Student: An arginine sits amid the strands of our target site, on Moumouvirus non-histone chromosomal protein mc1.

The target sequence is: MSNRTFRCIDTKNGESFGHYTSQTPKAAASKAFTQMIKNANDKNKKYLIVLRESTQGSPKKTYFYEGKRIKFDKPQEIQVDLGNGNQRTIVYNYRNVIKKIDPFDF

The starting minibinder is: PYYLEFALLAGLDNYQDENGELSKPQQEAFVKFVKDFMEKYREEFTREVARNSIRLFRNLAKEDKSPSLEIAIKEIEKEIEEFFRRYPQ

In silico complex, binder last:
Amino acid sequence: MSNRTFRCIDTKNGESFGHYTSQTPKAAASKAFTQMIKNANDKNKKYLIVLRESTQGSPKKTYFYEGKRIKFDKPQEIQVDLGNGNQRTIVYNYRNVIKKIDPFDF
Amino acid sequence: PYYLEFALLAGLDNYQDENGELSKPQQEAFVKFVKDFMEKYREEFTREVARNSIRLFRNLAKEDKSPSLEIAIKEIEKEIEEFFRRYPQ
Repeated sequence: MSNRTFRCIDTKNGESFGHYTSQTPKAAASKAFTQMIKNANDKNKKYLIVLRESTQGSPKKTYFYEGKRIKFDKPQEIQVDLGNGNQRTIVYNYRNVIKKIDPFDF
Repeated sequence: PYYLEFALLAGLDNYQDENGELSKPQQEAFVKFVKDFMEKYREEFTREVARNSIRLFRNLAKEDKSPSLEIAIKEIEKEIEEFFRRYPQ
């Protein structure tokens, strides 16, 4: 399994942040989006995600994604084994949608 | 929105190697690319867009530890000064 690394570029100040390890830039964008909306005031707007690959020995490529959060019509429930005989039900109300974009189309 | 700045950033990908460095011909080609871009988008390439673009390039040059990118950025700054002298706003 080959892991790639990515950093996100803050669209307000142009500084890099984050360190996302994944097999694809889209998976890294999903991780970056989750972190971005965690502290966001408006979690329901569309966000521009600008990633730059930092994988050692790889070309310096920039990838552009749009992220948004979509509410499920019906909450999703998952049983999680806590590893000590206990189970917890986790309720998901939202999913993230990550779409690759062309910067000229934004 | 920053779409002009990010279009320039996407263009930089075509001129850097895997270490973030640019050969002398690539530096010259990148500078020309930015000059042509400013002329093409003359009505939209404001002082704010210029400032934001330089900030992005400087941040990348620092992150990449790329002296050749820093050299190209200095030449671009000179071209931006000439651009706004020619087209005052």

Tutor: That is target R52, which meets binder Q16, L60 and D64. Every structure and binding outcome here is computed, with none measured experimentally. Mutated residues always belong to the binder, and their contact partners to the target.

Student: D13 touches K61 and hydrogen-bonds to T62, Q16 hydrogen-bonds to R52, and Y2 has no steady partner. What would you anticipate from Y2A+D13E+Q16Y?

Tutor: Essentially no predicted change, so the start remains our baseline. E13 keeps only the backbone bond to T62, and Y16 grazes R52. New contacts with target F104 and F106 may compensate.

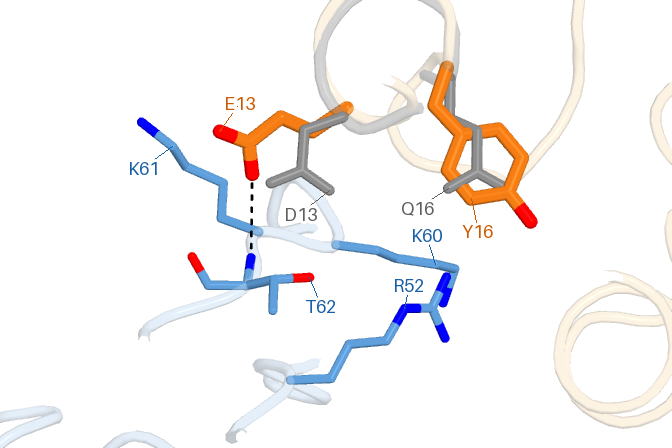
D13E+Q16Y near target R52, K61 and T62, with old side chains gray, new ones orange and target residues blue. Here and below, any dashes link polar atoms that lie close in one sampled model; the text follows the consensus of the predictions, so the two can differ.

Student: L9 rests on T62, L56 on G14, and E18 skims the G57–K60 loop. Does L9K+E18L+L56Y affect binding?

Tutor: It seems to: predicted binding weakens sharply, with no reliable pose. Burying lysine's charge could be costly, but the three effects are inseparable here.

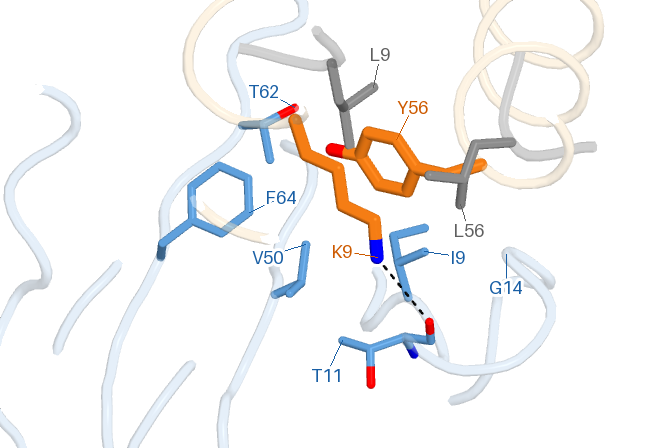
L56Y+L9K near target T11, G14 and T62.

Student: Q16 and L60 both meet R52, while F37 lacks a steady contact. Is Q16E+F37I+L60H a stronger or weaker candidate?

Tutor: Much weaker, the prediction suggests. Its placement is uncertain, but histidine may replace leucine poorly against arginine's hydrocarbon stem.

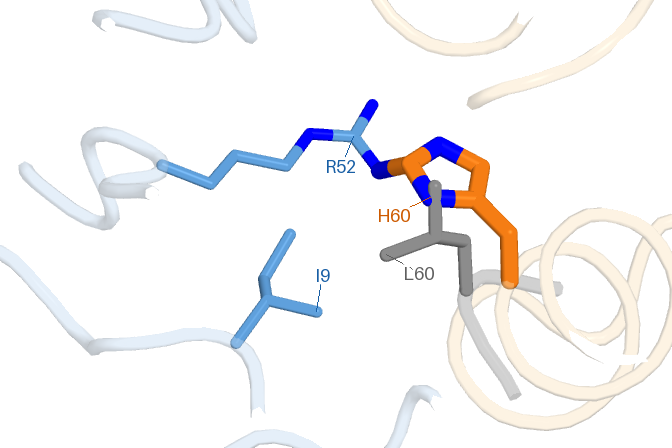
L60H near target I9 and R52.

Student: N19 grazes K60, L60 lies against R52, and E63 bonds with R7 and S16. What do you expect from N19W+L60E+E63S?

Tutor: A large predicted decline, without a dependable pose. Losing both nonpolar packing and the R7 salt bridge is a plausible cause.

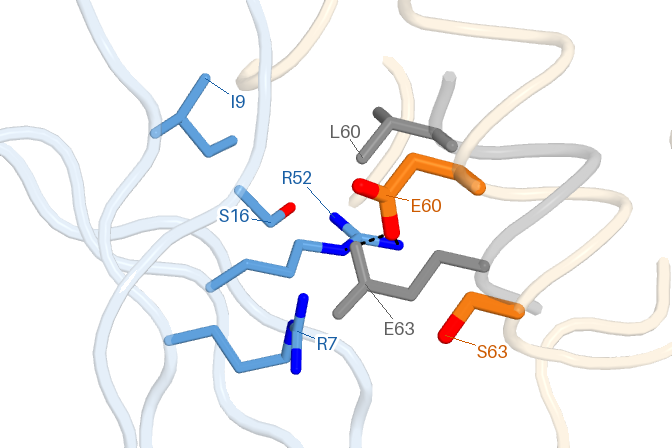
L60E+E63S near target R7, S16 and R52.

Student: A10 sits against F64, D13 bonds to T62, and D64 pairs with R52 and touches K60. Tell me whether A10E+D13L+D64E matters.

Tutor: Apparently: modelled binding falls steeply, and no clear arrangement emerges. Perhaps glutamate suits the greasy F64 surface badly, and leucine cannot supply aspartate's hydrogen bonds.

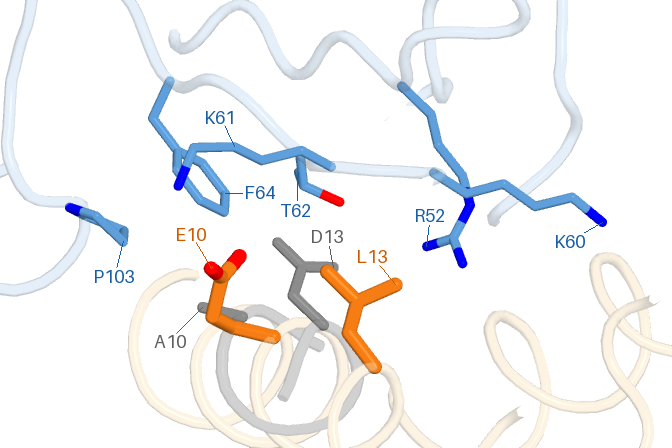
D13L+A10E near target T62 and F64.

Student: L9, A10 and L60 cover T62, F64 and R52 respectively. Is L9Y+A10G+L60Y stronger or weaker?

Tutor: Weaker, by prediction, with no trustworthy pose. The tyrosines may crowd the interface, while glycine may loosen the first helix.

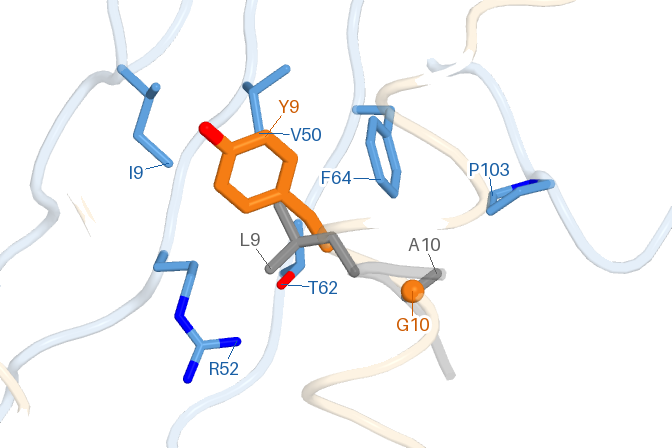
L9Y+A10G near target T62 and F64.

Student: D13 bonds to T62, R55 touches N13, and D64 pairs with R52. What should D13M+R55V+D64L do?

Tutor: Expected binding drops greatly. The geometry is unresolved, but removing two acids beside target R52, K60 and K61 probably spoils the charge match.

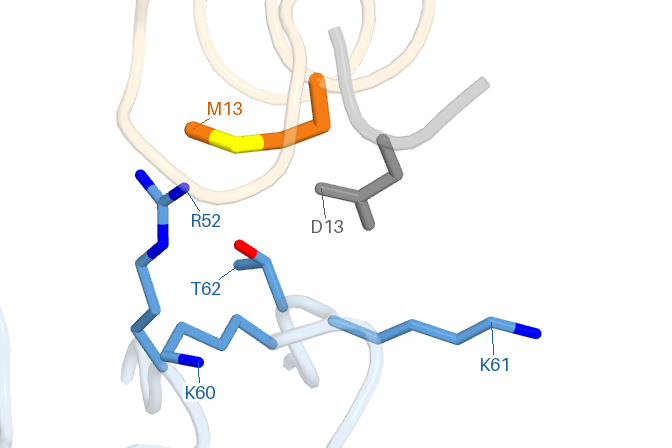
D13M near target R52, K60, K61 and T62.

Student: Y3 has no steady partner, E18 skims the G57–K60 loop, and D64 meets R52 and K60. Does Y3K+E18I+D64E make a difference?

Tutor: It seems to: predicted binding improves, and this becomes the baseline. K3 hydrogen-bonds to the F106 backbone, I18 settles against S58 and P59, and E64 keeps the old partners. Binder D13 gains an R52 salt bridge, and binder L4 and Y41 reach F104. Isoleucine may suit the loop's nonpolar proline, though no mutation earns sole credit.

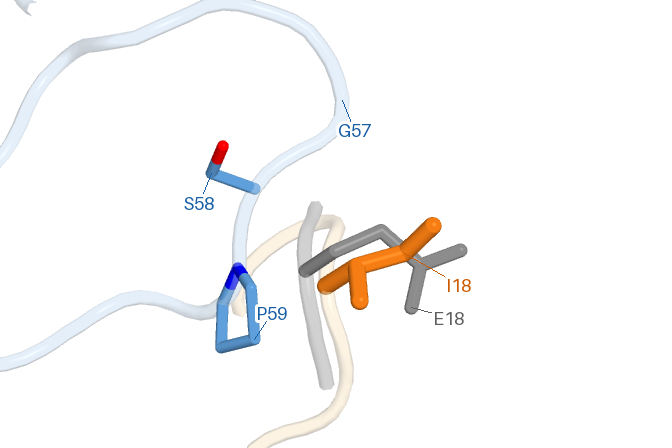
E18I near target G57, S58 and P59.

Student: Now D13 and E64 both pair with R52, and I18 leans on that loop. Is D13L+I18M+E64S stronger or weaker?

Tutor: Far weaker in the prediction, with no settled pose. Removing both of the arginine's acidic partners is a likely reason.

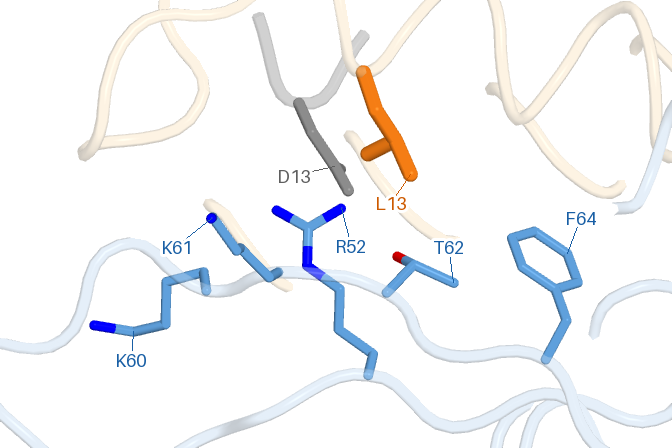
D13L near target R52 and T62.

Student: F6 nestles among T11, L48, V50 and F64, Y41 touches F104, and N59 bonds to the G14 backbone. What would you anticipate from F6S+Y41E+N59R?

Tutor: A predicted decline. S6 touches F64 and P103, E41 has no steady partner, and R59 lies against G14 and E15 without the hydrogen bond. Lost aromatic packing probably contributes.

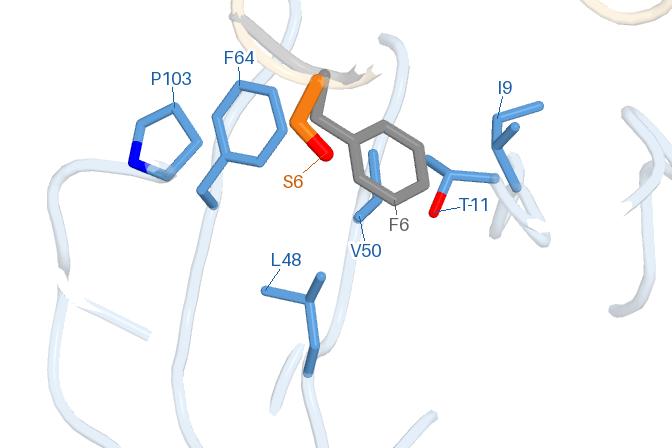
F6S near target T11, L48, V50 and F64.

Student: N19 grazes K60, Y41 touches F104, and E63 bonds with R7 and S16. Does N19W+Y41M+E63Q affect binding?

Tutor: Computed binding weakens greatly, leaving the placement uncertain. Neutral glutamine cannot keep the R7 salt bridge, but both variants altering E63 also carry N19W, which could be responsible instead.

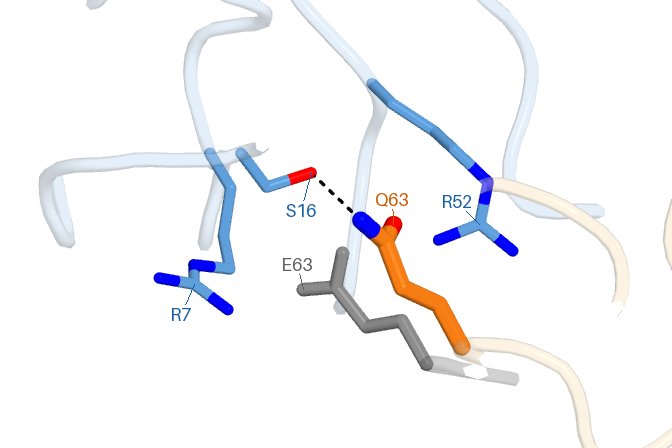
E63Q near target R7 and S16.

Student: F6 covers the patch around V50, D17 brushes K60, and E64 pairs with R52. Is F6S+D17G+E64K stronger or weaker?

Tutor: Much weaker, as modelled, with no reliable contacts to read. Lysine may repel target R52, compounding the loss of the phenyl ring.

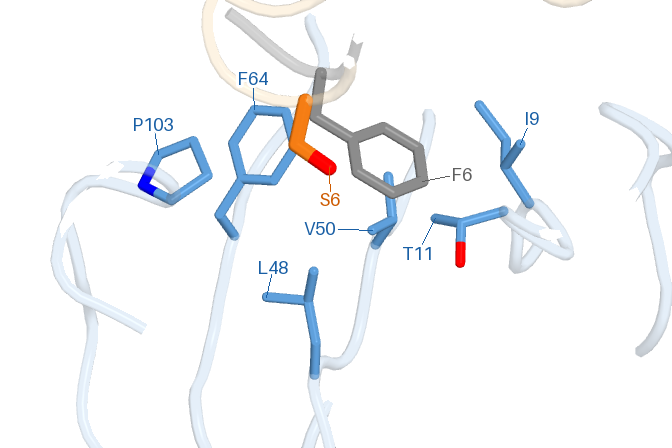
F6S near target L48, V50 and F64.

Student: A7 touches F104, L56 touches G14, and R42 has no steady partner. What do you expect from A7G+R42K+L56Y?

Tutor: A large predicted improvement, so all three enter the baseline. Y56 spreads across I9, T11 and G14 and hydrogen-bonds to the T11 backbone. G7 only brushes P103 and F104, K42 remains unpartnered, and binder L9 and A10 gain packing, while binder E63 loses its S16 bond.

Tyrosine's broad ring and hydroxyl plausibly help, but L56Y also appears in the much poorer L9K+E18L+L56Y, so its companions matter.

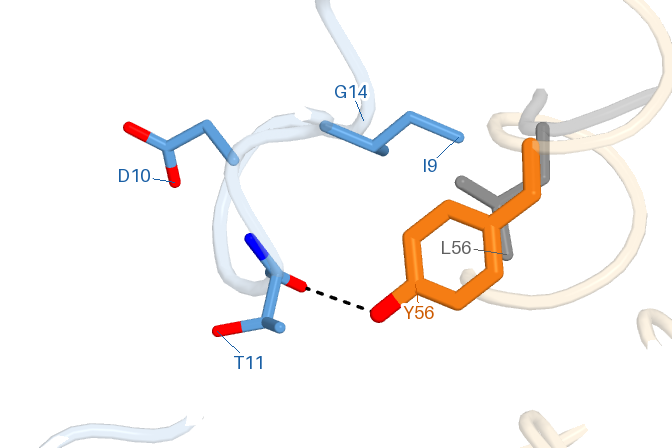
L56Y near target I9, T11 and G14.

Student: Besides those Y56 contacts, L9 now covers T62 and F64, and A10 meets F64, P103 and F104. Does L9T+A10H+Y56H change binding?

Tutor: It appears to: predicted binding falls sharply, without a convincing pose. Histidine may be too bulky at position 10, and the other mutations shrink the nonpolar surface.

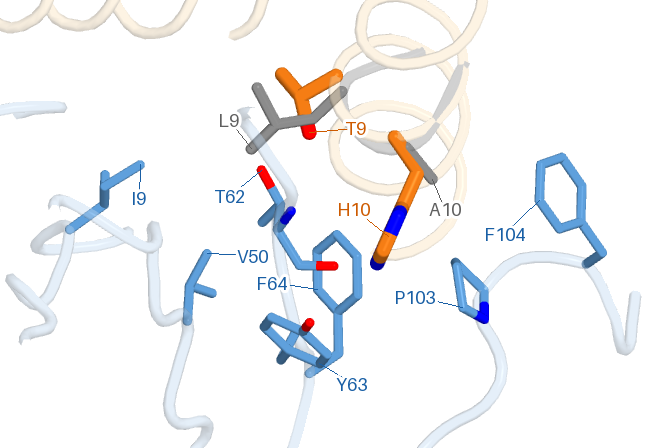
A10H+L9T laid onto the baseline's pose, near target T62, F64 and P103.

Student: G11 grazes F104, I18 rests on G57 and S58, and R55 bonds to the K12 backbone. Is G11F+I18N+R55S stronger or weaker?

Tutor: Far weaker, by prediction. No dependable contacts explain it, though phenylalanine may not fit where glycine does.

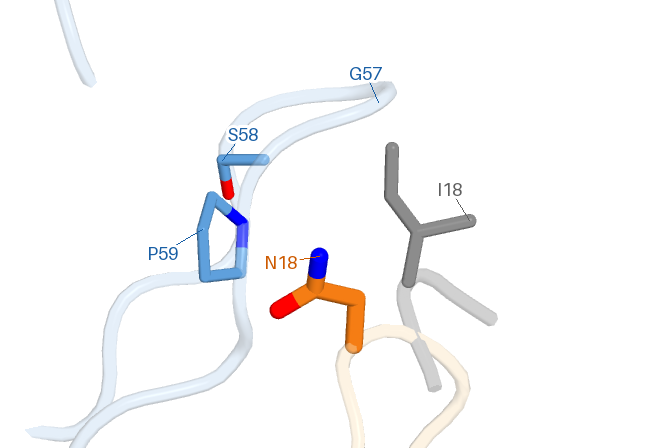
I18N near target G57, S58 and P59.

Student: K3 touches F106, I18 meets G57 and S58, and N59 hydrogen-bonds to G14 and S16. What would K3F+I18E+N59R bring?

Tutor: A large decline in predicted binding. F3 and E18 make only glancing contact, and R59 lies on G14 and E15 without asparagine's hydrogen bonds. These losses may add up.

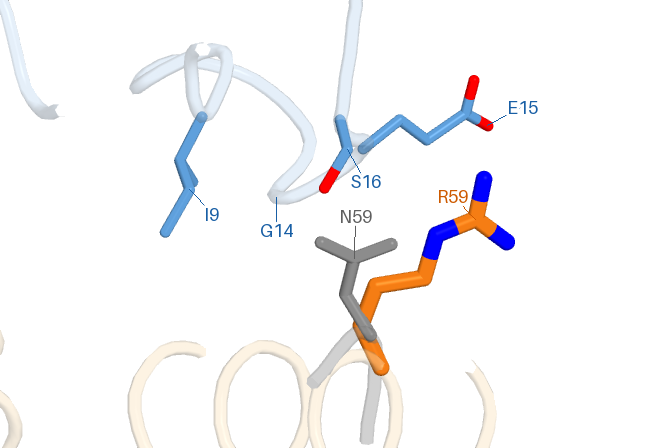
N59R near target G14, E15 and S16.

Student: Which design comes out best overall?

Tutor: The one carrying Y3K+A7G+E18I+R42K+L56Y+D64E, predicted to bind far better than the start: PYKLEFGLLAGLDNYQDINGELSKPQQEAFVKFVKDFMEKYKEEFTREVARNSIRYFRNLAKEEKSPSLEIAIKEIEKEIEEFFRRYPQ

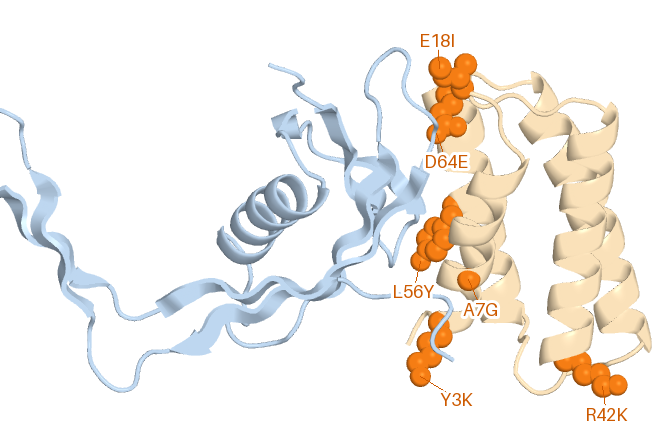
The final complex, with the target pale blue, the binder pale orange and mutated side chains as orange spheres.

Student: So what does this target want from a binder?

Tutor: The predictions favor acids at binder positions 13 and 64 around target R52, with leucine at 60 against it, and another acid at 63 for R7. On the first helix, they favor aromatic F6, nonpolar L9 and small A10 over the patch around target F64. On the third, Y56 and N59 combine packing with hydrogen bonds to the target backbone at T11 and G14. Binder I18 suits the loop around target S58.

They argue against removing those acids, shrinking F6, or putting charge or bulk at 9, 10 and 60. Since the mutations always come in groups, each preference remains an inference.